# Designing a minibinder for a bacterial thioesterase domain-containing protein

The site on this bacterial thioesterase domain-containing protein posed a mixed chemical problem. Across its helices, loops and one strand, hydrophobic side chains lay among arginines, lysines and exposed backbone, so a binder had to cover nonpolar surface while accommodating charges and hydrogen-bonding groups.

Target sequence: MIDRARFVRFYGFRVIKVGDGSCTLELPHRKALERPGGIINGPSLMAAADCAMWLAIKGRFGLDYDALTSDLNTAFLSPAKAEHVYCTARILKAGRRRIYGTAECHNRSGRLFTHHTMTYVRVT

Starting 77-residue minibinder: ETVREVDDVRFAVSPSSDEKPKVLYNQYDGEIAQVIVMSRGKSDATLTIKVTKGSKTKTVTETLPAGKNVVVNVRIN

In silico complex, binder last:
Amino acid sequence: MIDRARFVRFYGFRVIKVGDGSCTLELPHRKALERPGGIINGPSLMAAADCAMWLAIKGRFGLDYDALTSDLNTAFLSPAKAEHVYCTARILKAGRRRIYGTAECHNRSGRLFTHHTMTYVRVT
Amino acid sequence: ETVREVDDVRFAVSPSSDEKPKVLYNQYDGEIAQVIVMSRGKSDATLTIKVTKGSKTKTVTETLPAGKNVVVNVRIN
């Protein structure tokens, strides 16, 4: 199957909602995702953002829209410690070949951990 | 009916008679089977979703509103 599906399985992402150009997914807390100090590692939060945007794109355009991540920038604003993380991605602009969007990792109550900006480029 | 297999879990998605929705994504994390379905029709549909893992089968019914996506979760382990 697709390499991204195995990547999702490694992190244990659970999809919460797929809207029209949006997606929220859950990154369940696991000790394996911690760095020293009990803080969820930054790469896991970036992976959540990338996956959430990928699903947001599919939720708007379906399976025939194939796009690859061109850029992903992350602001680490507060540490995520010992709790499930939720990542919400939204498409802000979809042109002919490029999609620009944002994602935020937060807890259930909305406390913000990260903010991401992302650009995807269509390959089909 | 659309049939997919992921990690030895078989997903069968059967819409009400006049709909041909698109299955966007399937996954199984060892406990929860998820399927994401996109409406391709102009009217609401009812989905029957059958998930099989080994000898276990779970069936759920879900409404798929026209023009929307739905995430369906089925616990099976």

All structures here were predicted, and every shift in binding was computed from them rather than measured. Each round was compared with the parent sequence, the best design up to that point. Residues belong to the binder unless labelled as the target's.

## Round 1: Q34F

Q34F produced a large predicted loss of affinity. From its strand, Q34 had rested against target R14 and V15 and hydrogen-bonded to the V15 backbone. Phenylalanine's side chain cannot make that bond, which may explain why the variant could not be placed reliably.

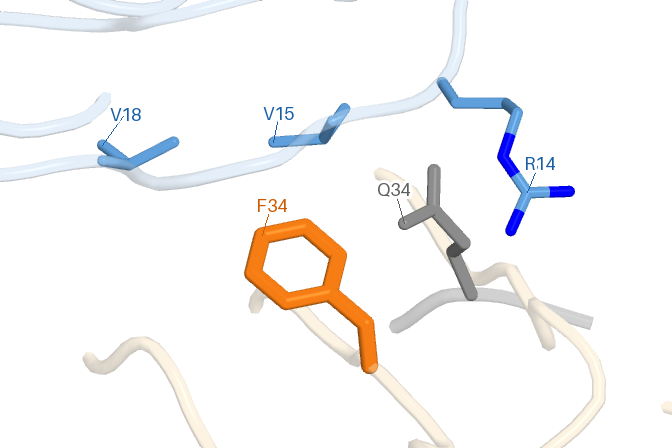
Q34F near target R14, V15 and V18, with the old side chain gray, the new one orange and target residues blue. Dashes in these pictures mark polar contacts in a single prediction; the text follows the consensus of the predictions, so the two can differ.

## Round 2: Q34V

With Q34V, predicted affinity decreased sharply, and the binding geometry became uncertain. Valine suits strands but is short and nonpolar. Since a small replacement fared like a large one, the missing amide seemed a likelier cause than crowding.

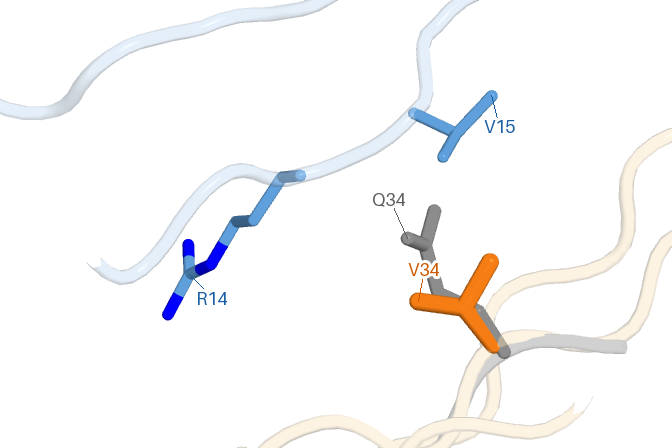
Q34V overlaid on the parent's pose, beside target R14 and V15.

## Round 3: N69Q

The N69Q variant was expected to be a much weaker binder. N69, on another strand, had touched target V18 and hydrogen-bonded to the backbone of target G19 and G59. Glutamine kept the amide, yet no dependable complex emerged, suggesting that one extra methylene put it out of register.

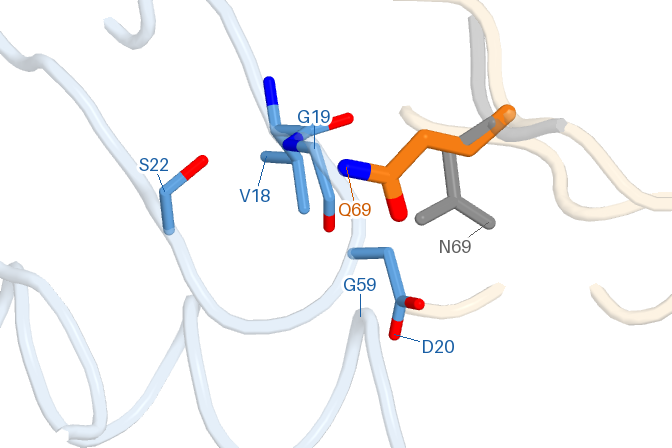
N69Q overlaid on the parent's pose, near target V18, G19 and G59.

## Round 4: L24E and Y25D

Together, L24E and Y25D made predicted affinity far lower. These strand neighbours had covered a largely nonpolar patch, L24 at target G62 and L63, and Y25 at target W54 and L55. The variant had no convincing placement, plausibly because carboxylates are costly to bury there.

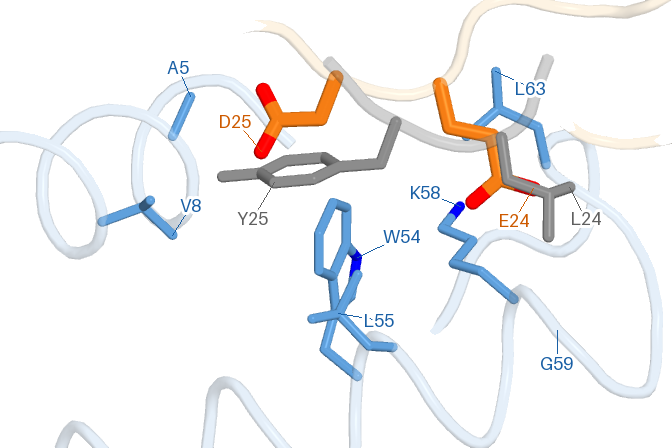
L24E and Y25D near target W54, L55 and L63.

## Round 5: D29S and E31S

Predicted affinity decreased with D29S and E31S. Both loop acids had formed salt bridges with target R14, whereas neither serine held a lasting contact. L24 also lost touch with target G62. Charge pairing appeared useful, although the modelled complex survived without these bridges.

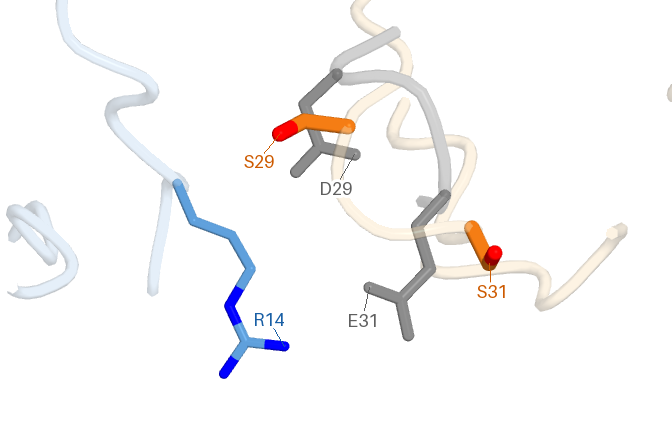
D29S and E31S beside target R14.

## Round 6: D29S and V71P

Combining D29S with V71P gave a steep predicted loss. D29 had paired with target R14, and V71 had lain against target V15 and K17. Proline removes a backbone NH and often distorts strands. Because the complex was now unresolved, unlike in round 5, V71P was the likelier culprit, though it was not tested alone.

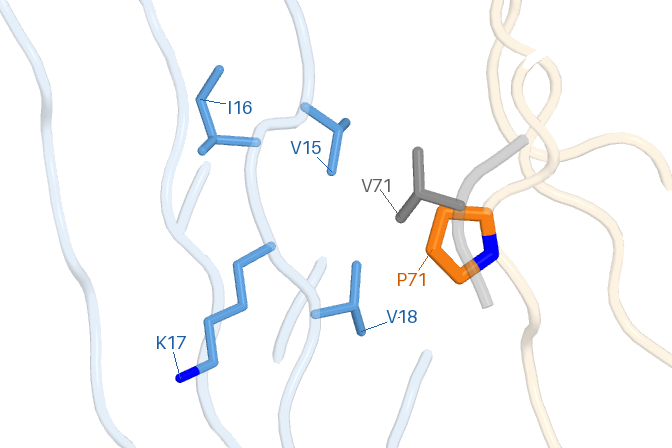
V71P near target V15, I16, K17 and V18.

## Round 7: L24K and Y25V

Predicted affinity was much lower with L24K and Y25V, and no trustworthy arrangement was found. Lysine brought charge to the position facing target L63, while valine removed the ring that had covered target W54 and L55. Either could have undermined this hydrophobic contact.

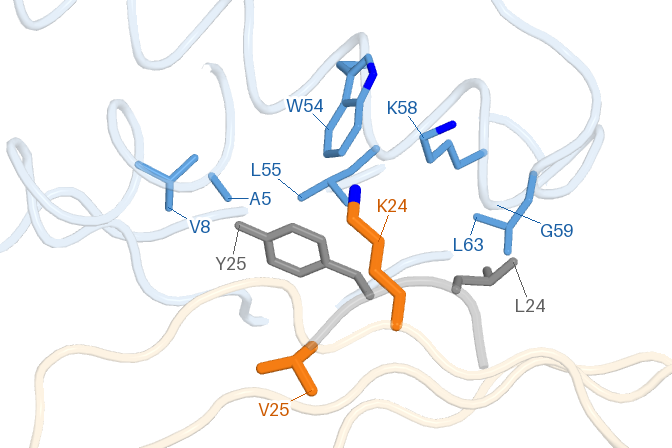
L24K and Y25V overlaid on the parent's pose, near target W54, L55, K58 and L63.

## Round 8: L24I and A45V

L24I with A45V brought a predicted gain, and both were carried into the parent sequence. Leucine had met target G62 and L63; isoleucine met target K58 and L63. Q27 also exchanged its hydrogen bond to the target F13 backbone for contact with target V8.

Position 45 had no persistent target contact before or after. Both new residues branch at the beta carbon and favor strands, so improved packing or a steadier fold might have contributed. Their effects were not separated.

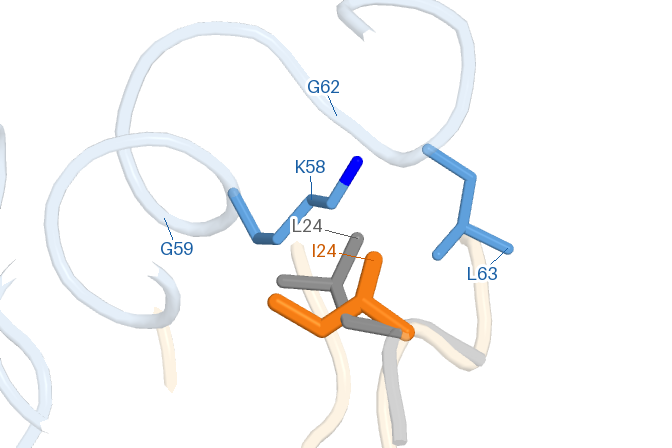
L24I among target K58, G59, G62 and L63.

## Round 9: M38W and V71Y

The pair M38W and V71Y led to a large predicted loss. The strand residue M38 had lain against target G62, and V71 against target V15 and K17. The variant's position was uncertain, perhaps because rigid rings did not fit where a flexible methionine and a compact valine had.

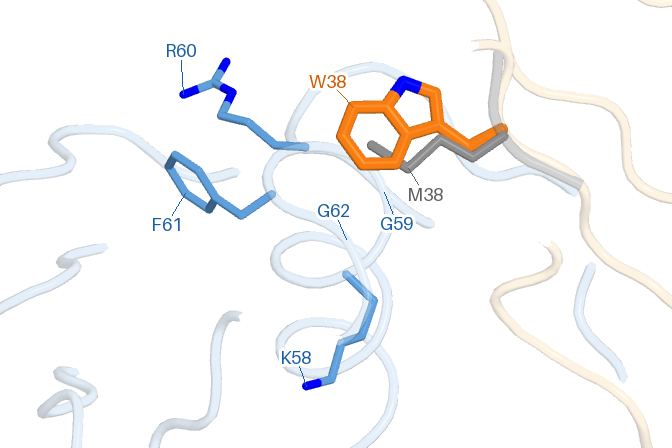
M38W overlaid on the parent's pose, near target K58, R60 and G62.

## Round 10: E31L and V71I

With E31L and V71I, the design was expected to be a far weaker binder. Leucine gave up the salt bridge to target R14 and gained no stable contact. I71 still reached target K17 but no longer V15, and I36 lost target V18. The added bulk may have disturbed packing along the target strand, compounding the lost charge.

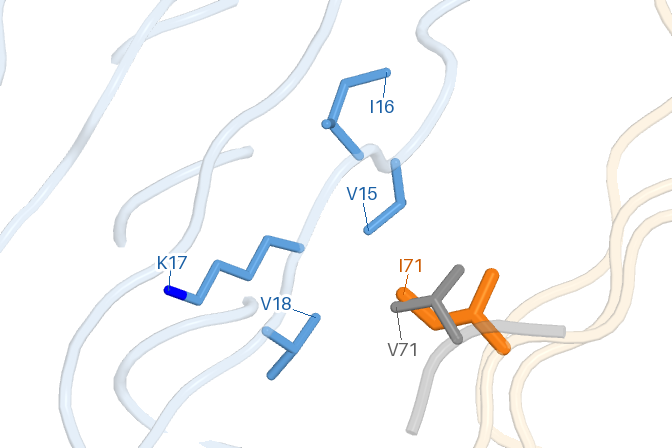
V71I beside target V15, K17 and V18.

## Round 11: Q27R

Q27R decreased predicted affinity greatly. The strand glutamine had touched target V8; arginine instead hydrogen-bonded to the backbone of target G12 and F13. Meanwhile D29 lost its salt bridge to target R14, Q34 its contact with that arginine, and V71 its contact with target V15. The new bonds apparently came at the expense of the surrounding fit.

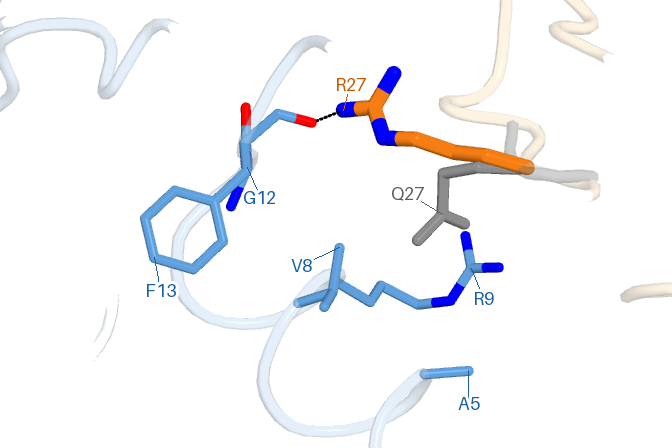
Q27R near target V8, R9, G12 and F13.

## Round 12: R40Y

Predicted affinity was lower after R40Y. The loop arginine had hydrogen-bonded to the target R60 backbone, while tyrosine leaned on target G62 and bonded to the target L63 backbone. Y25 gained contacts with target V8 and F13, and Q27 swapped packing against V8 for a bond to its backbone. However, M38 lost target G62 and N69 lost its bond to target G19, losses that may have outweighed the additions.

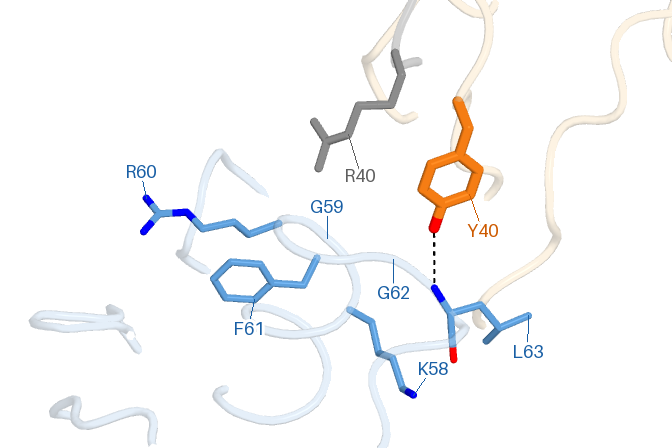
R40Y near target R60, G62 and L63.

## Round 13: I24V

A large predicted loss followed I24V, and the binder could no longer be positioned with confidence. Valine kept the branching but lacked one carbon, so it may have been too short to reach target K58 and L63. Strand preference alone was evidently insufficient.

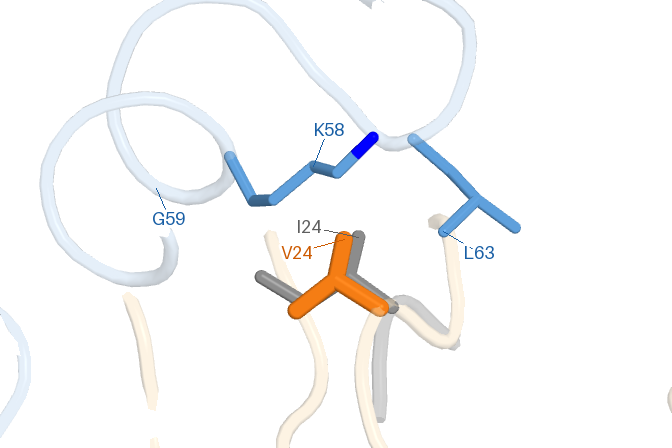
I24V beside target K58, G59 and L63.

## Round 14: V23E and I24L

V23E and I24L together left predicted affinity far lower. Strand position 23 only grazed target L63 with either side chain. The restored leucine lost target K58 and merely brushed L63, while Q27 returned from target V8 to the F13 backbone. This reversal supported a role for isoleucine's shape in round 8, although the new glutamate may also have hurt.

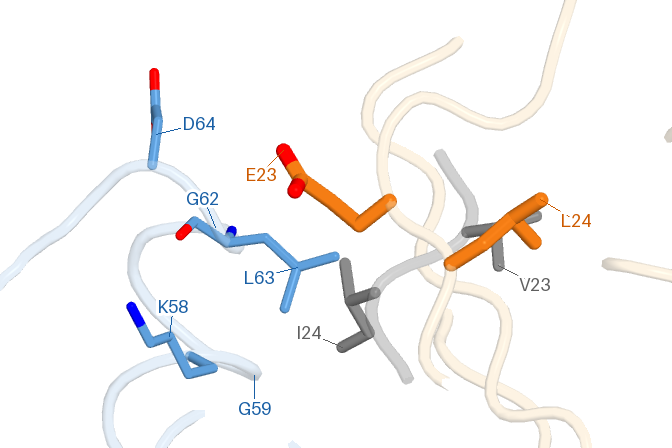
V23E and I24L near target K58, G62 and L63.

## Round 15: Q27L and I36K

Predicted affinity decreased steeply with Q27L and I36K, leaving no credible complex. Leucine removed the amide beside target V8, and lysine put a charge where the strand isoleucine had covered target V15 and V18. Burying that charge seemed the clearer liability, but the changes were only seen together.

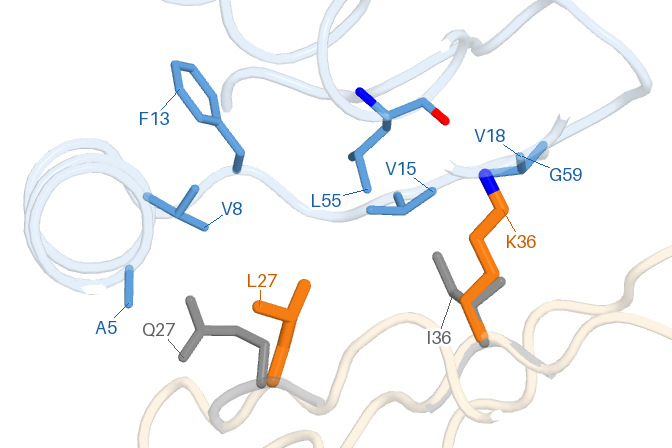
Q27L and I36K overlaid on the parent's pose, near target V8, V15 and V18.

## Round 16: Q34W

Q34W was expected to make a much weaker binder, and its orientation remained unresolved. Tryptophan has an NH, but its bulky ring probably could not reproduce glutamine's bond to the target V15 backbone. As with phenylalanine and valine, hydrophobicity did not compensate.

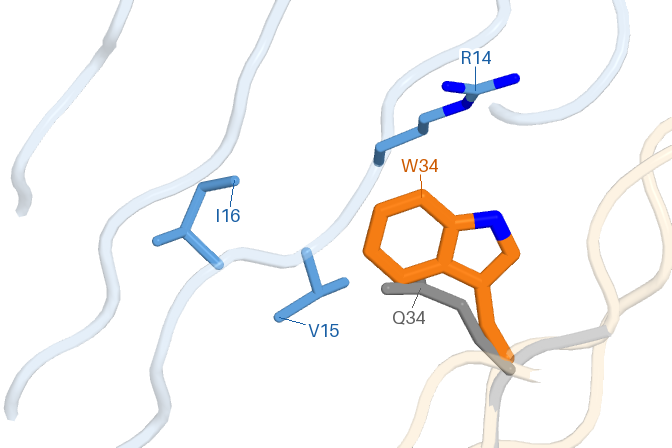
Q34W overlaid on the parent's pose, near target R14, V15 and I16.

## Round 17: M38D and R40V

For M38D with R40V, the predicted loss was large. Aspartate replaced the nonpolar contact at target G62 with a short, charged group, and valine's side chain could not keep the bond to the target R60 backbone. Either might explain why no reliable complex was obtained.

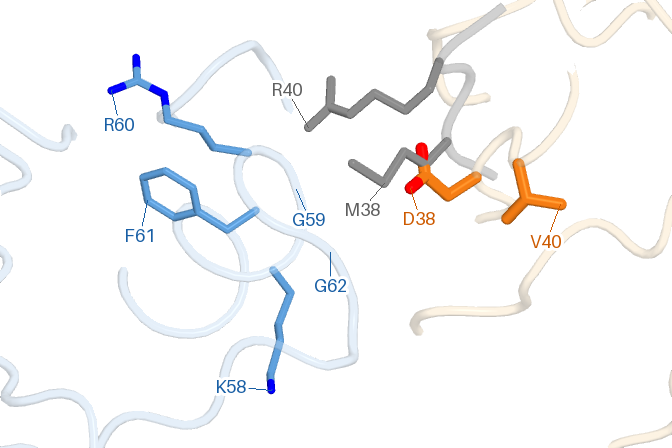
M38D and R40V near target R60, F61 and G62.

## Round 18: D29Y

D29Y gave lower predicted affinity. Tyrosine touched target G12 in place of the salt bridge to target R14. Q34 also lost contact with that arginine, and Q27 moved from target V8 to the F13 backbone. The ring seemed a poor trade for the charge pair.

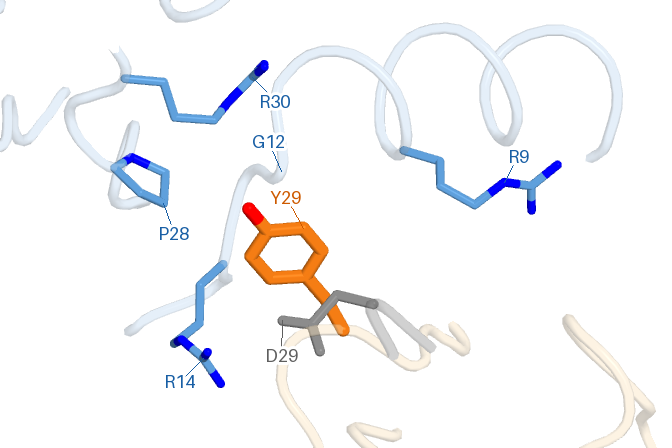
D29Y near target R9, G12 and R14.

## Round 19: D7F

Predicted affinity increased with D7F, which was kept. The loop aspartate had formed a salt bridge with target R9; phenylalanine instead settled against target A5, R6 and R9 on a helix. Arginine offers methylenes and a flat charged group for a ring to lie against, and this broader contact probably outweighed a solvent-exposed ion pair.

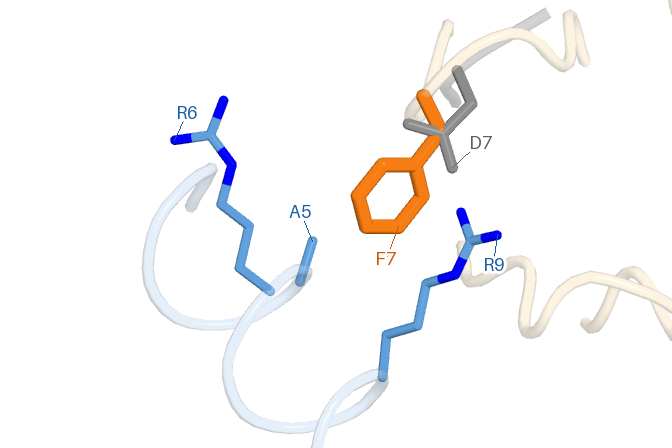
D7F beside target A5, R6 and R9.

## The resulting design

The best design carried D7F, L24I and A45V. Its predicted affinity was far higher than that of the starting sequence, and its interface was modelled with confidence.

Final sequence: ETVREVFDVRFAVSPSSDEKPKVIYNQYDGEIAQVIVMSRGKSDVTLTIKVTKGSKTKTVTETLPAGKNVVVNVRIN

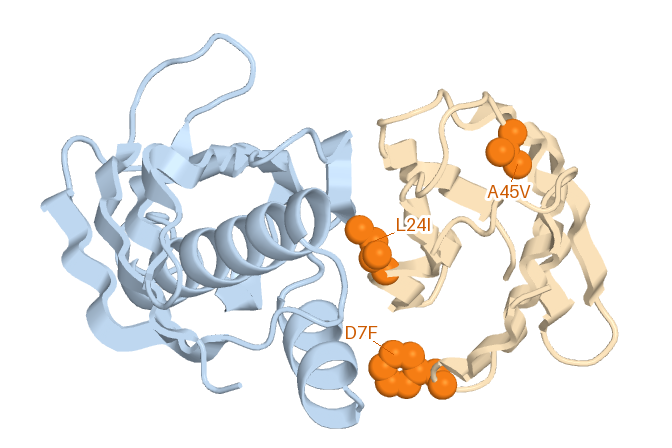
The final complex, with the target pale blue, the binder pale orange and side chains that differ from the start as orange spheres.

## What the predictions favor at this site

The predictions favor precisely sized amides facing the target's backbone: Q34 for target V15, and N69 for target G19 and G59. Q27 also suits its place, finally touching target A5 and V8 and bonding to the A5 backbone.

Around these, they favor fitted, mostly nonpolar side chains: I24 against target K58 and L63, Y25 against target V15, W54 and L55, I36 against target V15 and V18, and V71 against target V15 and K17. M38 covers target G62, and I32 rests against target R14. Apart from position 24, support for these choices comes from combined changes or contacts alone.

The target's arginines call for different partners. Acids at binder positions 29 and 31 suit target R14, whereas phenylalanine at position 7 is preferred to aspartate beside target R6 and R9.

The predictions argue against replacing or lengthening the amides, shortening I24, and putting tyrosine at position 29 or 40. Less directly, they disfavor charges on the nonpolar patches, extra bulk at positions 38 and 71, and proline at 71. A new contact is a doubtful bargain when it displaces established ones.